# A minibinder against the pyrimidine regulator PyrR

The target is PyrR, the bifunctional pyr operon transcriptional regulator and uracil phosphoribosyltransferase from Gammaproteobacteria.

Target sequence: MNLPAVDPLLDTLTGRVETMIDREGRDRCLLVGIHQGGAWLADLLHRRLGLPGEPGSLDIAFYRDDLGRGGLQSAVRPTRMPLDIDDRVIILVDDILYTGRTIRAALNEVFDYGRPAAVRLAVLLERPGRQLPIAADIAAQSIELPPGQRVKLRGPDPLHLVMEAFAP

Starting minibinder, 84 residues: SESLEEIEEDAKEFLELLKQIKEKLDDIEKNNDATDEKLKEVKELMEKAAKILKTSGFPKDLSNKFYRAFNDLQKQYHRIKSSR

Backbone model:
Amino acid sequence: MNLPAVDPLLDTLTGRVETMIDREGRDRCLLVGIHQGGAWLADLLHRRLGLPGEPGSLDIAFYRDDLGRGGLQSAVRPTRMPLDIDDRVIILVDDILYTGRTIRAALNEVFDYGRPAAVRLAVLLERPGRQLPIAADIAAQSIELPPGQRVKLRGPDPLHLVMEAFAP
Amino acid sequence: SESLEEIEEDAKEFLELLKQIKEKLDDIEKNNDATDEKLKEVKELMEKAAKILKTSGFPKDLSNKFYRAFNDLQKQYHRIKSSR
Repeated sequence: MNLPAVDPLLDTLTGRVETMIDREGRDRCLLVGIHQGGAWLADLLHRRLGLPGEPGSLDIAFYRDDLGRGGLQSAVRPTRMPLDIDDRVIILVDDILYTGRTIRAALNEVFDYGRPAAVRLAVLLERPGRQLPIAADIAAQSIELPPGQRVKLRGPDPLHLVMEAFAP
Repeated sequence: SESLEEIEEDAKEFLELLKQIKEKLDDIEKNNDATDEKLKEVKELMEKAAKILKTSGFPKDLSNKFYRAFNDLQKQYHRIKSSR
């Protein structure tokens, strides 16, 4: 099983996000990356697209870890959101969309900071196995993995995909 | 000299702004009196604090702690504003 090369995926993602922000309004859109892979992608997209200001970022590891196995994860970057997101179009950026549970947590966090006019979802990869009624507006590619495997985005320099087995 | 002293002064100013923001937000919640005027005063303080976070050269660990504290106040502000 070969994972797709990241650079063509980034080009596809960039082009599709550009089309979206041109349609929605460049000054109205705000990229918000979900830590860590989504935040790396949002930073890269923001630079490639020449957007003003800075992208936002969300730390949602706390919501996952409080019910799980242990201590705080490596939440390397805190949530950073502009003071005024009301009536903006938020483009959430994540690396891999799988069950949708990460996106539900991100949506909860976004709405703690304001009332955007819309929230769109852009991901590098999507997988089957959705457990919530959540879909990406943009996915650079859909993939299927063998049972017991997961895909991770490593980075930030260089960005690359790795496939890992779940621990036995 | 000026770099270290500037960082220390920025941290002191930032923490004083957070204290003022929290006191005002807590008072608004206690009295249930979120007027447009009071919320504008808080937002102006939050803008000043956010500018310090953006422009200061705080060490990474300190910057992360400051963002977390600021984010809590941001959420409190939005909760109050949206509940009117």

The site on PyrR is mostly loop. A stretch from Val76 to Asp86 offers exposed backbone, the nonpolar side chains of Pro78 and Leu83, and the carboxylates of Asp84 and Asp86. Beside it, a helix presents Glu109, Asp112 and Tyr113. The binder lays its third helix along this surface, while its second helix reaches target Leu83 and Asp84.

All structures and binding effects here are model predictions, and experiments might show something different. Each round modifies the working design, meaning the best one so far.

## Around target Leu83 and Pro78

The first round, p.Glu47Asp in binder helix 2, is expected to hurt badly. Glu47 rests against target Leu83, whereas aspartate only grazes it. The charge is unchanged, so the likely cost is the missing methylene, which leaves less nonpolar surface against the leucine; aspartate is also a poorer helix former. Glu47 stays.

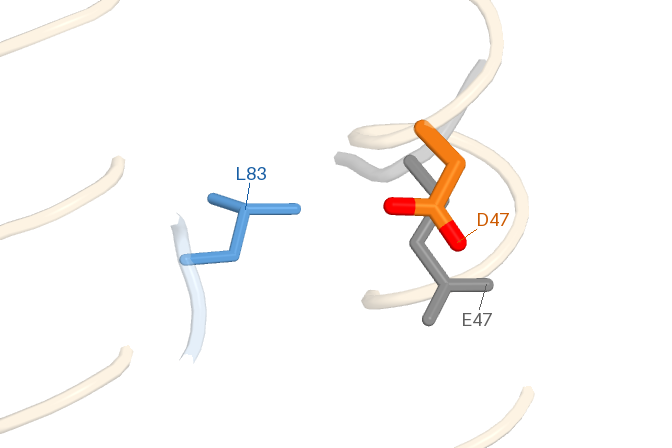
Binder p.Glu47Asp beside target Leu83, with the old side chain in gray, the new one in orange and the target in blue. Throughout, dashed lines are the polar contacts of just the one model drawn; the text follows the consensus of the predictions, so the two can differ.

Next, p.Asn64Asp and p.Tyr67Arg together in helix 3 are predicted to be harmless but no improvement. Asp64 still lies against target Pro78, and Arg67 covers Pro78 and Arg80 as the tyrosine does. Binder Arg68 also settles onto Pro78. The patch seems to accept different chemistry while it stays covered, although the replacements could offset each other. Neither is kept.

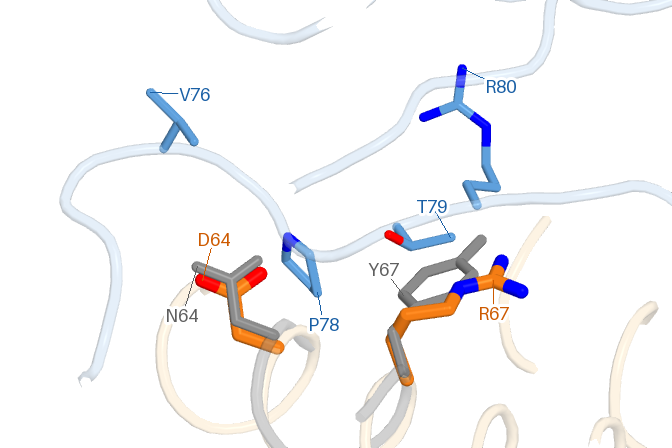
Binder p.Asn64Asp and p.Tyr67Arg with target Val76, Pro78, Thr79 and Arg80.

## The backbone of target Met81 and Pro82

The replacement p.Gln74Arg is predicted to be harmful. Gln74, on helix 3, hydrogen bonds to the backbone of target Met81 and Pro82 and lies against Leu83 and Tyr113. Arginine preserves all of this and adds packing with Met81, so the contacts do not explain the loss. Placing a charge in that confined spot may be costly.

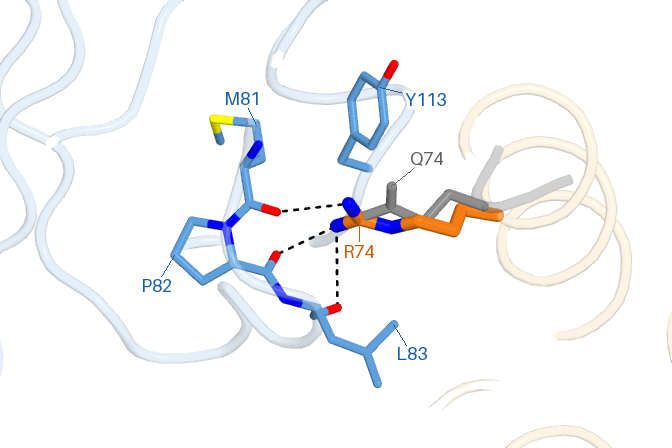
Binder p.Gln74Arg among target Met81, Pro82, Leu83 and Tyr113.

At the same position, p.Gln74Thr is also expected to hurt. Threonine keeps contact with target Tyr113 but loses Leu83 and the backbone hydrogen bonds, presumably because it is too short. A new contact between binder Arg68 and target Pro78 does not make up the difference, and Gln74 stays.

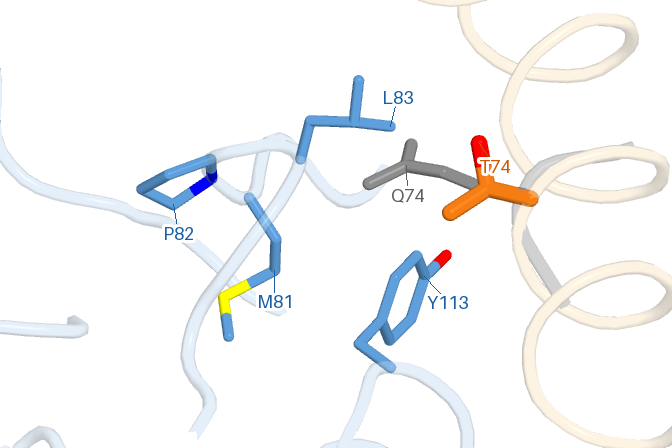
Binder p.Gln74Thr with target Met81, Pro82, Leu83 and Tyr113.

## Along binder helix 3

Combining p.Ser63Tyr with p.Arg68Tyr is predicted to be very harmful. In the working design, Ser63 has no lasting contact with the target, and Arg68 only brushes target Asp59 and Ala75. The variant cannot be placed reliably on PyrR, so there are no new contacts to interpret. Added bulk may disturb the fit, but this round cannot assign blame, and both are dropped.

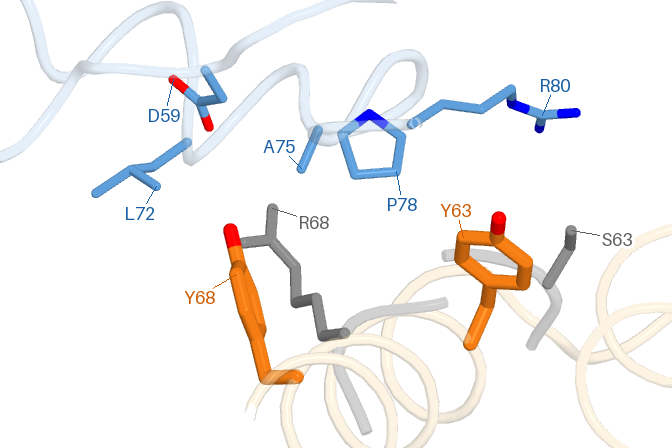
Binder p.Ser63Tyr and p.Arg68Tyr with target Asp59, Leu72, Ala75, Pro78 and Arg80.

Farther along, p.Lys75Phe is expected to hurt severely. Lys75 forms a salt bridge with target Glu109 and runs alongside Asp112 and Tyr113. With phenylalanine, the modelled binding mode becomes uncertain. A nonpolar ring is probably a poor partner for this acidic patch, and the lysine remains.

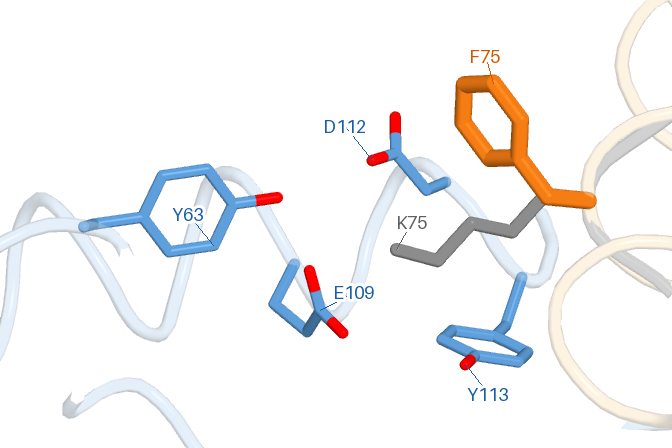
Binder p.Lys75Phe, laid onto the earlier design's pose, with target Tyr63, Glu109, Asp112 and Tyr113.

The next round, p.Phe70Val, is predicted to be harmful. Phe70 presses against target Leu83, while valine makes no consistent contact with PyrR. Binder Asn71 gains packing with target Thr79, but uncovering part of the leucine appears to matter more. Phe70 is retained.

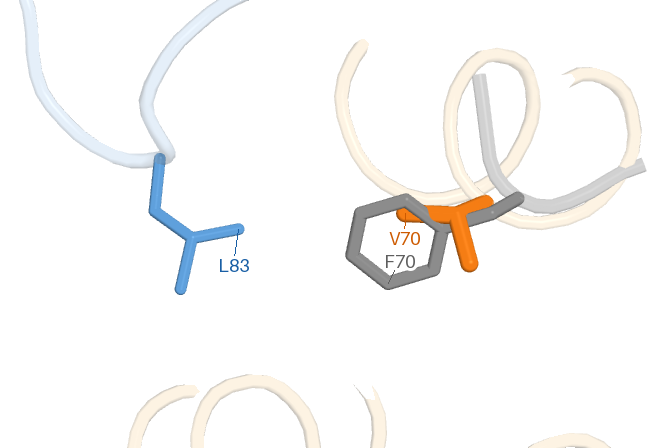
Binder p.Phe70Val next to target Leu83.

Together, p.Arg68Lys and p.Asn71Gln are expected to hurt a great deal. Arg68 is peripheral, but Asn71 hydrogen bonds to the backbone of target Thr79 and touches Tyr113. The variant has no dependable placement. Glutamine's extra length could misalign that hydrogen bond, though the paired change leaves this a guess. The starting sequence is still the working design.

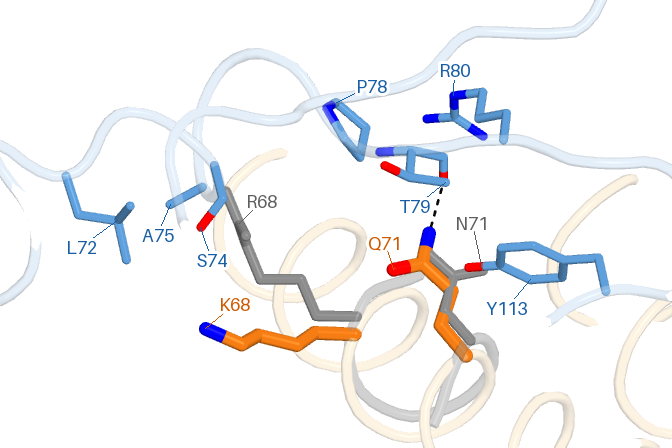
Binder p.Arg68Lys and p.Asn71Gln with target residues including Ala75, Pro78, Thr79 and Tyr113.

## Binder helix 2 and target Leu83

The pair p.Lys43Phe and p.Ala50Met is predicted to be helpful. Position 43 gives up a salt bridge with target Asp84 and puts a ring against Leu83. Met50 reaches the same leucine, where alanine has no stable contact. Meanwhile, binder Asn71 shifts its packing from target Tyr113 to Thr79.

Leu83 is now surrounded by binder Phe43, Met46, Glu47, Met50 and Phe70. Burying it more fully plausibly outweighs the lost salt bridge, although neither replacement can be credited alone. Both enter the working design.

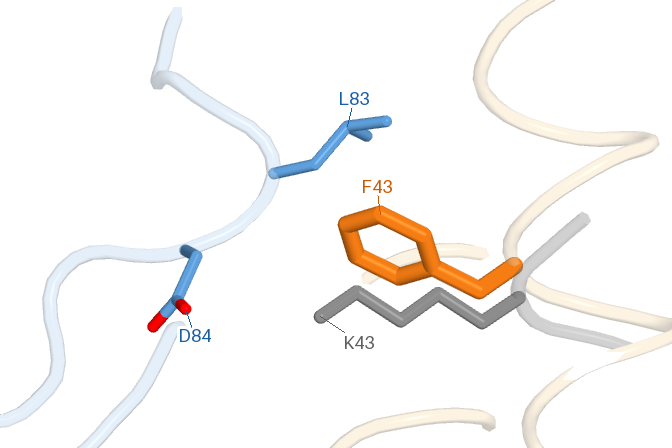
Binder p.Lys43Phe with target Leu83 and Asp84.

## From target Tyr113 to Pro78

On this new background, p.Lys75His is expected to hurt. Histidine still lies against target Asp112 and Tyr113 and adds a hydrogen bond to the tyrosine, while binder Phe43 picks up contact with target Asp84. The salt bridge to Glu109 is gone, however. With the phenylalanine result, this suggests that position 75 needs a long, positively charged side chain, so lysine stays.

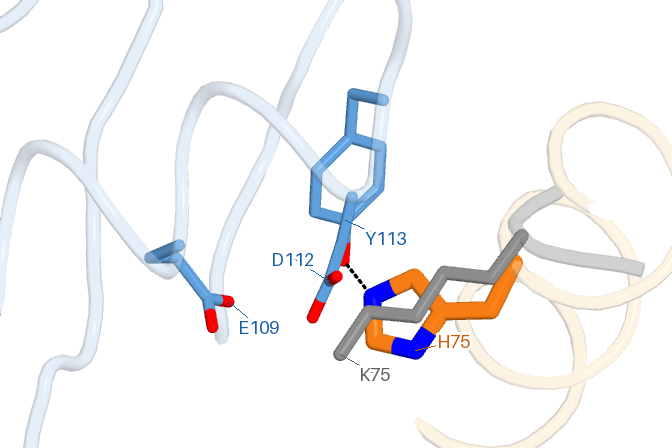
Binder p.Lys75His facing target Glu109, Asp112 and Tyr113.

One helical turn away, p.Asn71Ser is predicted to be harmful. Serine keeps the hydrogen bond to the target Thr79 backbone but trades packing on that residue for packing and a hydrogen bond with Tyr113. Binder Gln74 also picks up a bond to the target Pro82 backbone, and binder His78 meets target Arg115. These contacts do not readily account for the loss; asparagine may simply fit Thr79 better, and it is kept.

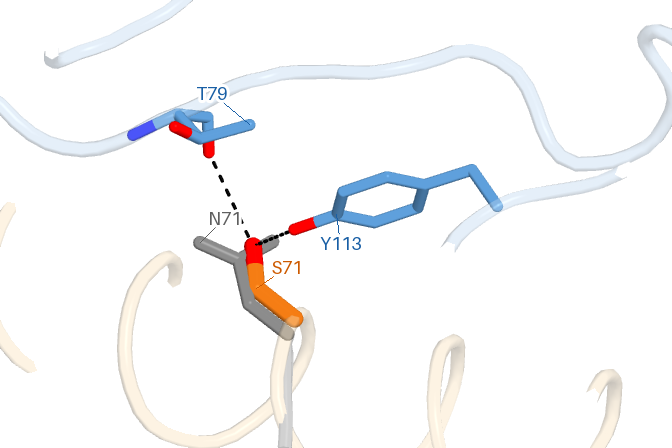
Binder p.Asn71Ser with target Thr79 and Tyr113.

Another turn along helix 3, p.Tyr67Trp is expected to help. Tryptophan sits on target Pro78 and Arg80, as tyrosine does, and binder Gln74 recovers its hydrogen bond to the Pro82 backbone, which comes and goes between models. Proline rings and arginine side chains both pack well on aromatic faces, so the broader indole probably covers them better. Trp67 is carried forward.

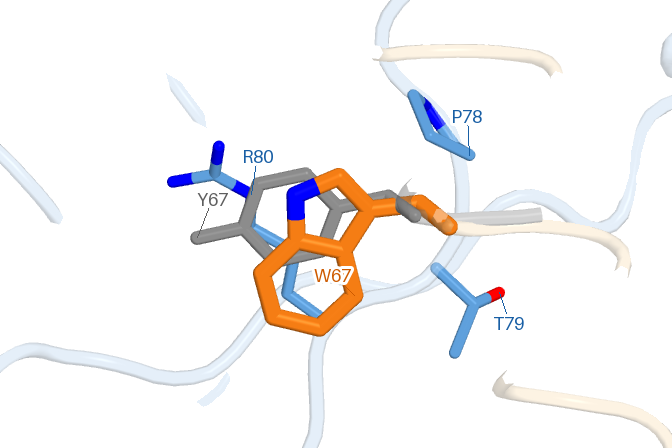
Binder p.Tyr67Trp over target Pro78, Thr79 and Arg80.

## Binder helix 1 and the rim of the interface

In helix 1, p.Lys19Ala is predicted to be harmless. Neither lysine nor alanine holds any steady contact with PyrR, which fits the lack of effect. The working design keeps Lys19.

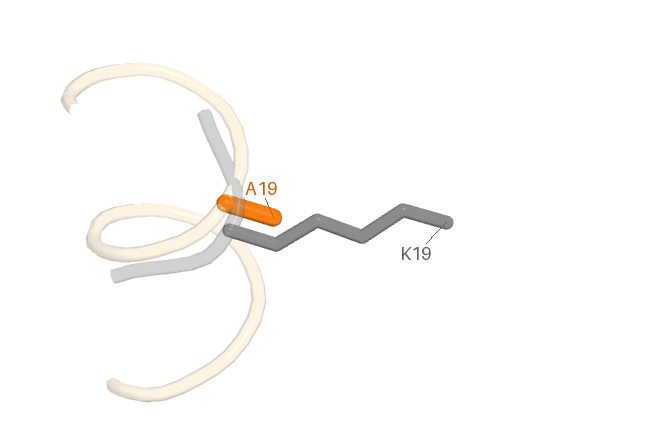
Binder p.Lys19Ala, with no target residue near enough to be drawn.

Back on helix 3, p.Arg68Phe is expected to make little difference. Arginine skims target Asp59, Val76 and Pro78, whereas phenylalanine settles against Arg77 and Pro78. Closer packing at this rim brings no clear predicted gain, and the replacement is not adopted.

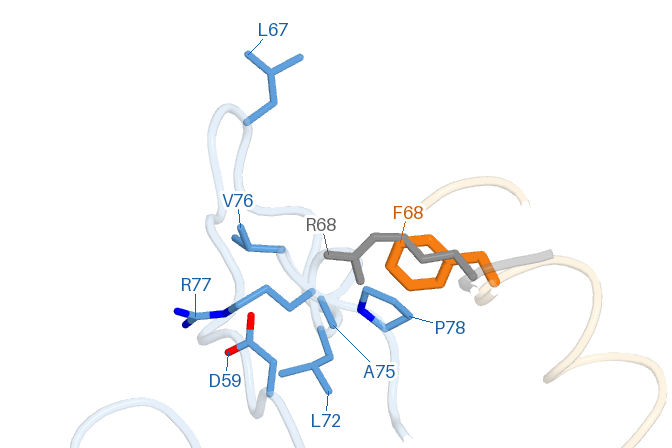
Binder p.Arg68Phe with target residues including Asp59, Val76, Arg77 and Pro78.

Pairing p.Phe43Arg with p.Arg68Tyr is predicted to be harmless, without helping. Arg43 retains only a glancing contact with target Leu83, while Tyr68 lies against target Ala75 and Pro78. Either a gain balances a loss, or Phe43 contributes less than its contact suggests. Tolerance of Tyr68 here also points to Tyr63 as the problem in the earlier double tyrosine variant, though the backgrounds differ. Neither replacement is kept.

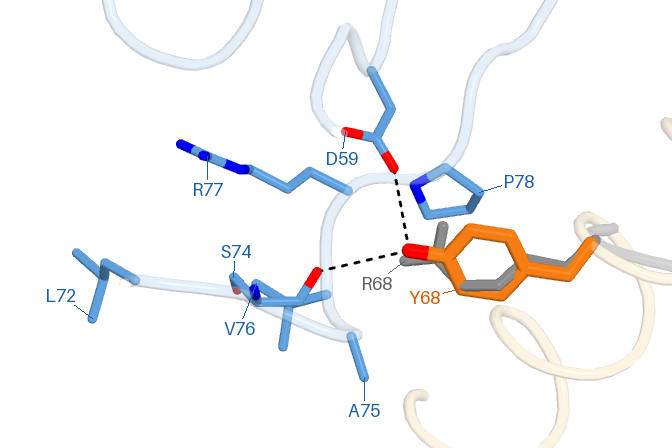
Binder p.Arg68Tyr with target residues including Asp59, Ala75, Arg77 and Pro78.

## The whole interface

The best design carries p.Lys43Phe, p.Ala50Met and p.Tyr67Trp. It is predicted to be far better than the start, and its interface is modelled with confidence.

Final sequence: SESLEEIEEDAKEFLELLKQIKEKLDDIEKNNDATDEKLKEVFELMEKAMKILKTSGFPKDLSNKFWRAFNDLQKQYHRIKSSR

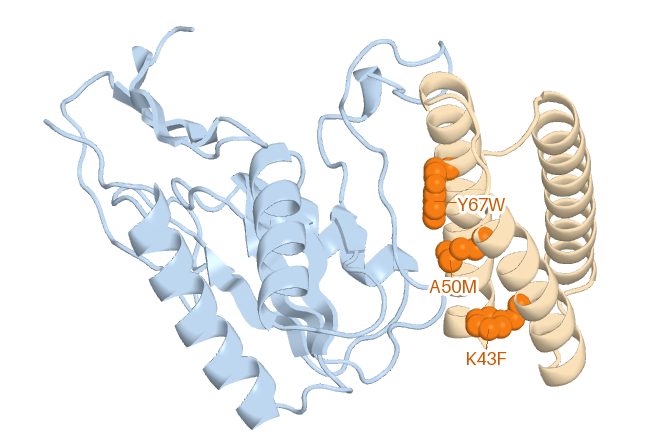
The final complex, with the target in pale blue, the binder in pale orange and the side chains that differ from the start as orange spheres.

The predictions favor a binder that encloses target Leu83 with long or bulky side chains, here Phe43, Met46, Met50, Phe70 and the aliphatic part of Glu47. They also favor a broad aromatic face at binder position 67, over target Pro78 and Arg80.

Between these patches, the preferred side chains are neutral amides of suitable length to bond with the loop backbone: binder Asn71 for target Thr79, and Gln74 for Met81 and Pro82. Binder Lys75 supplies the charge for target Glu109. Binder His78 bonds to the backbone of target Leu83 and Tyr113, and binder Lys81 pairs with target Asp86, although neither is varied here.

The changes to avoid, on these predictions, are shortening binder position 47 or 70, exchanging the amides at 71 and 74, removing the charge at 75, and possibly adding bulk at 63. Positions 19 and 68 tolerate the single replacements tried, but gain nothing clear from them.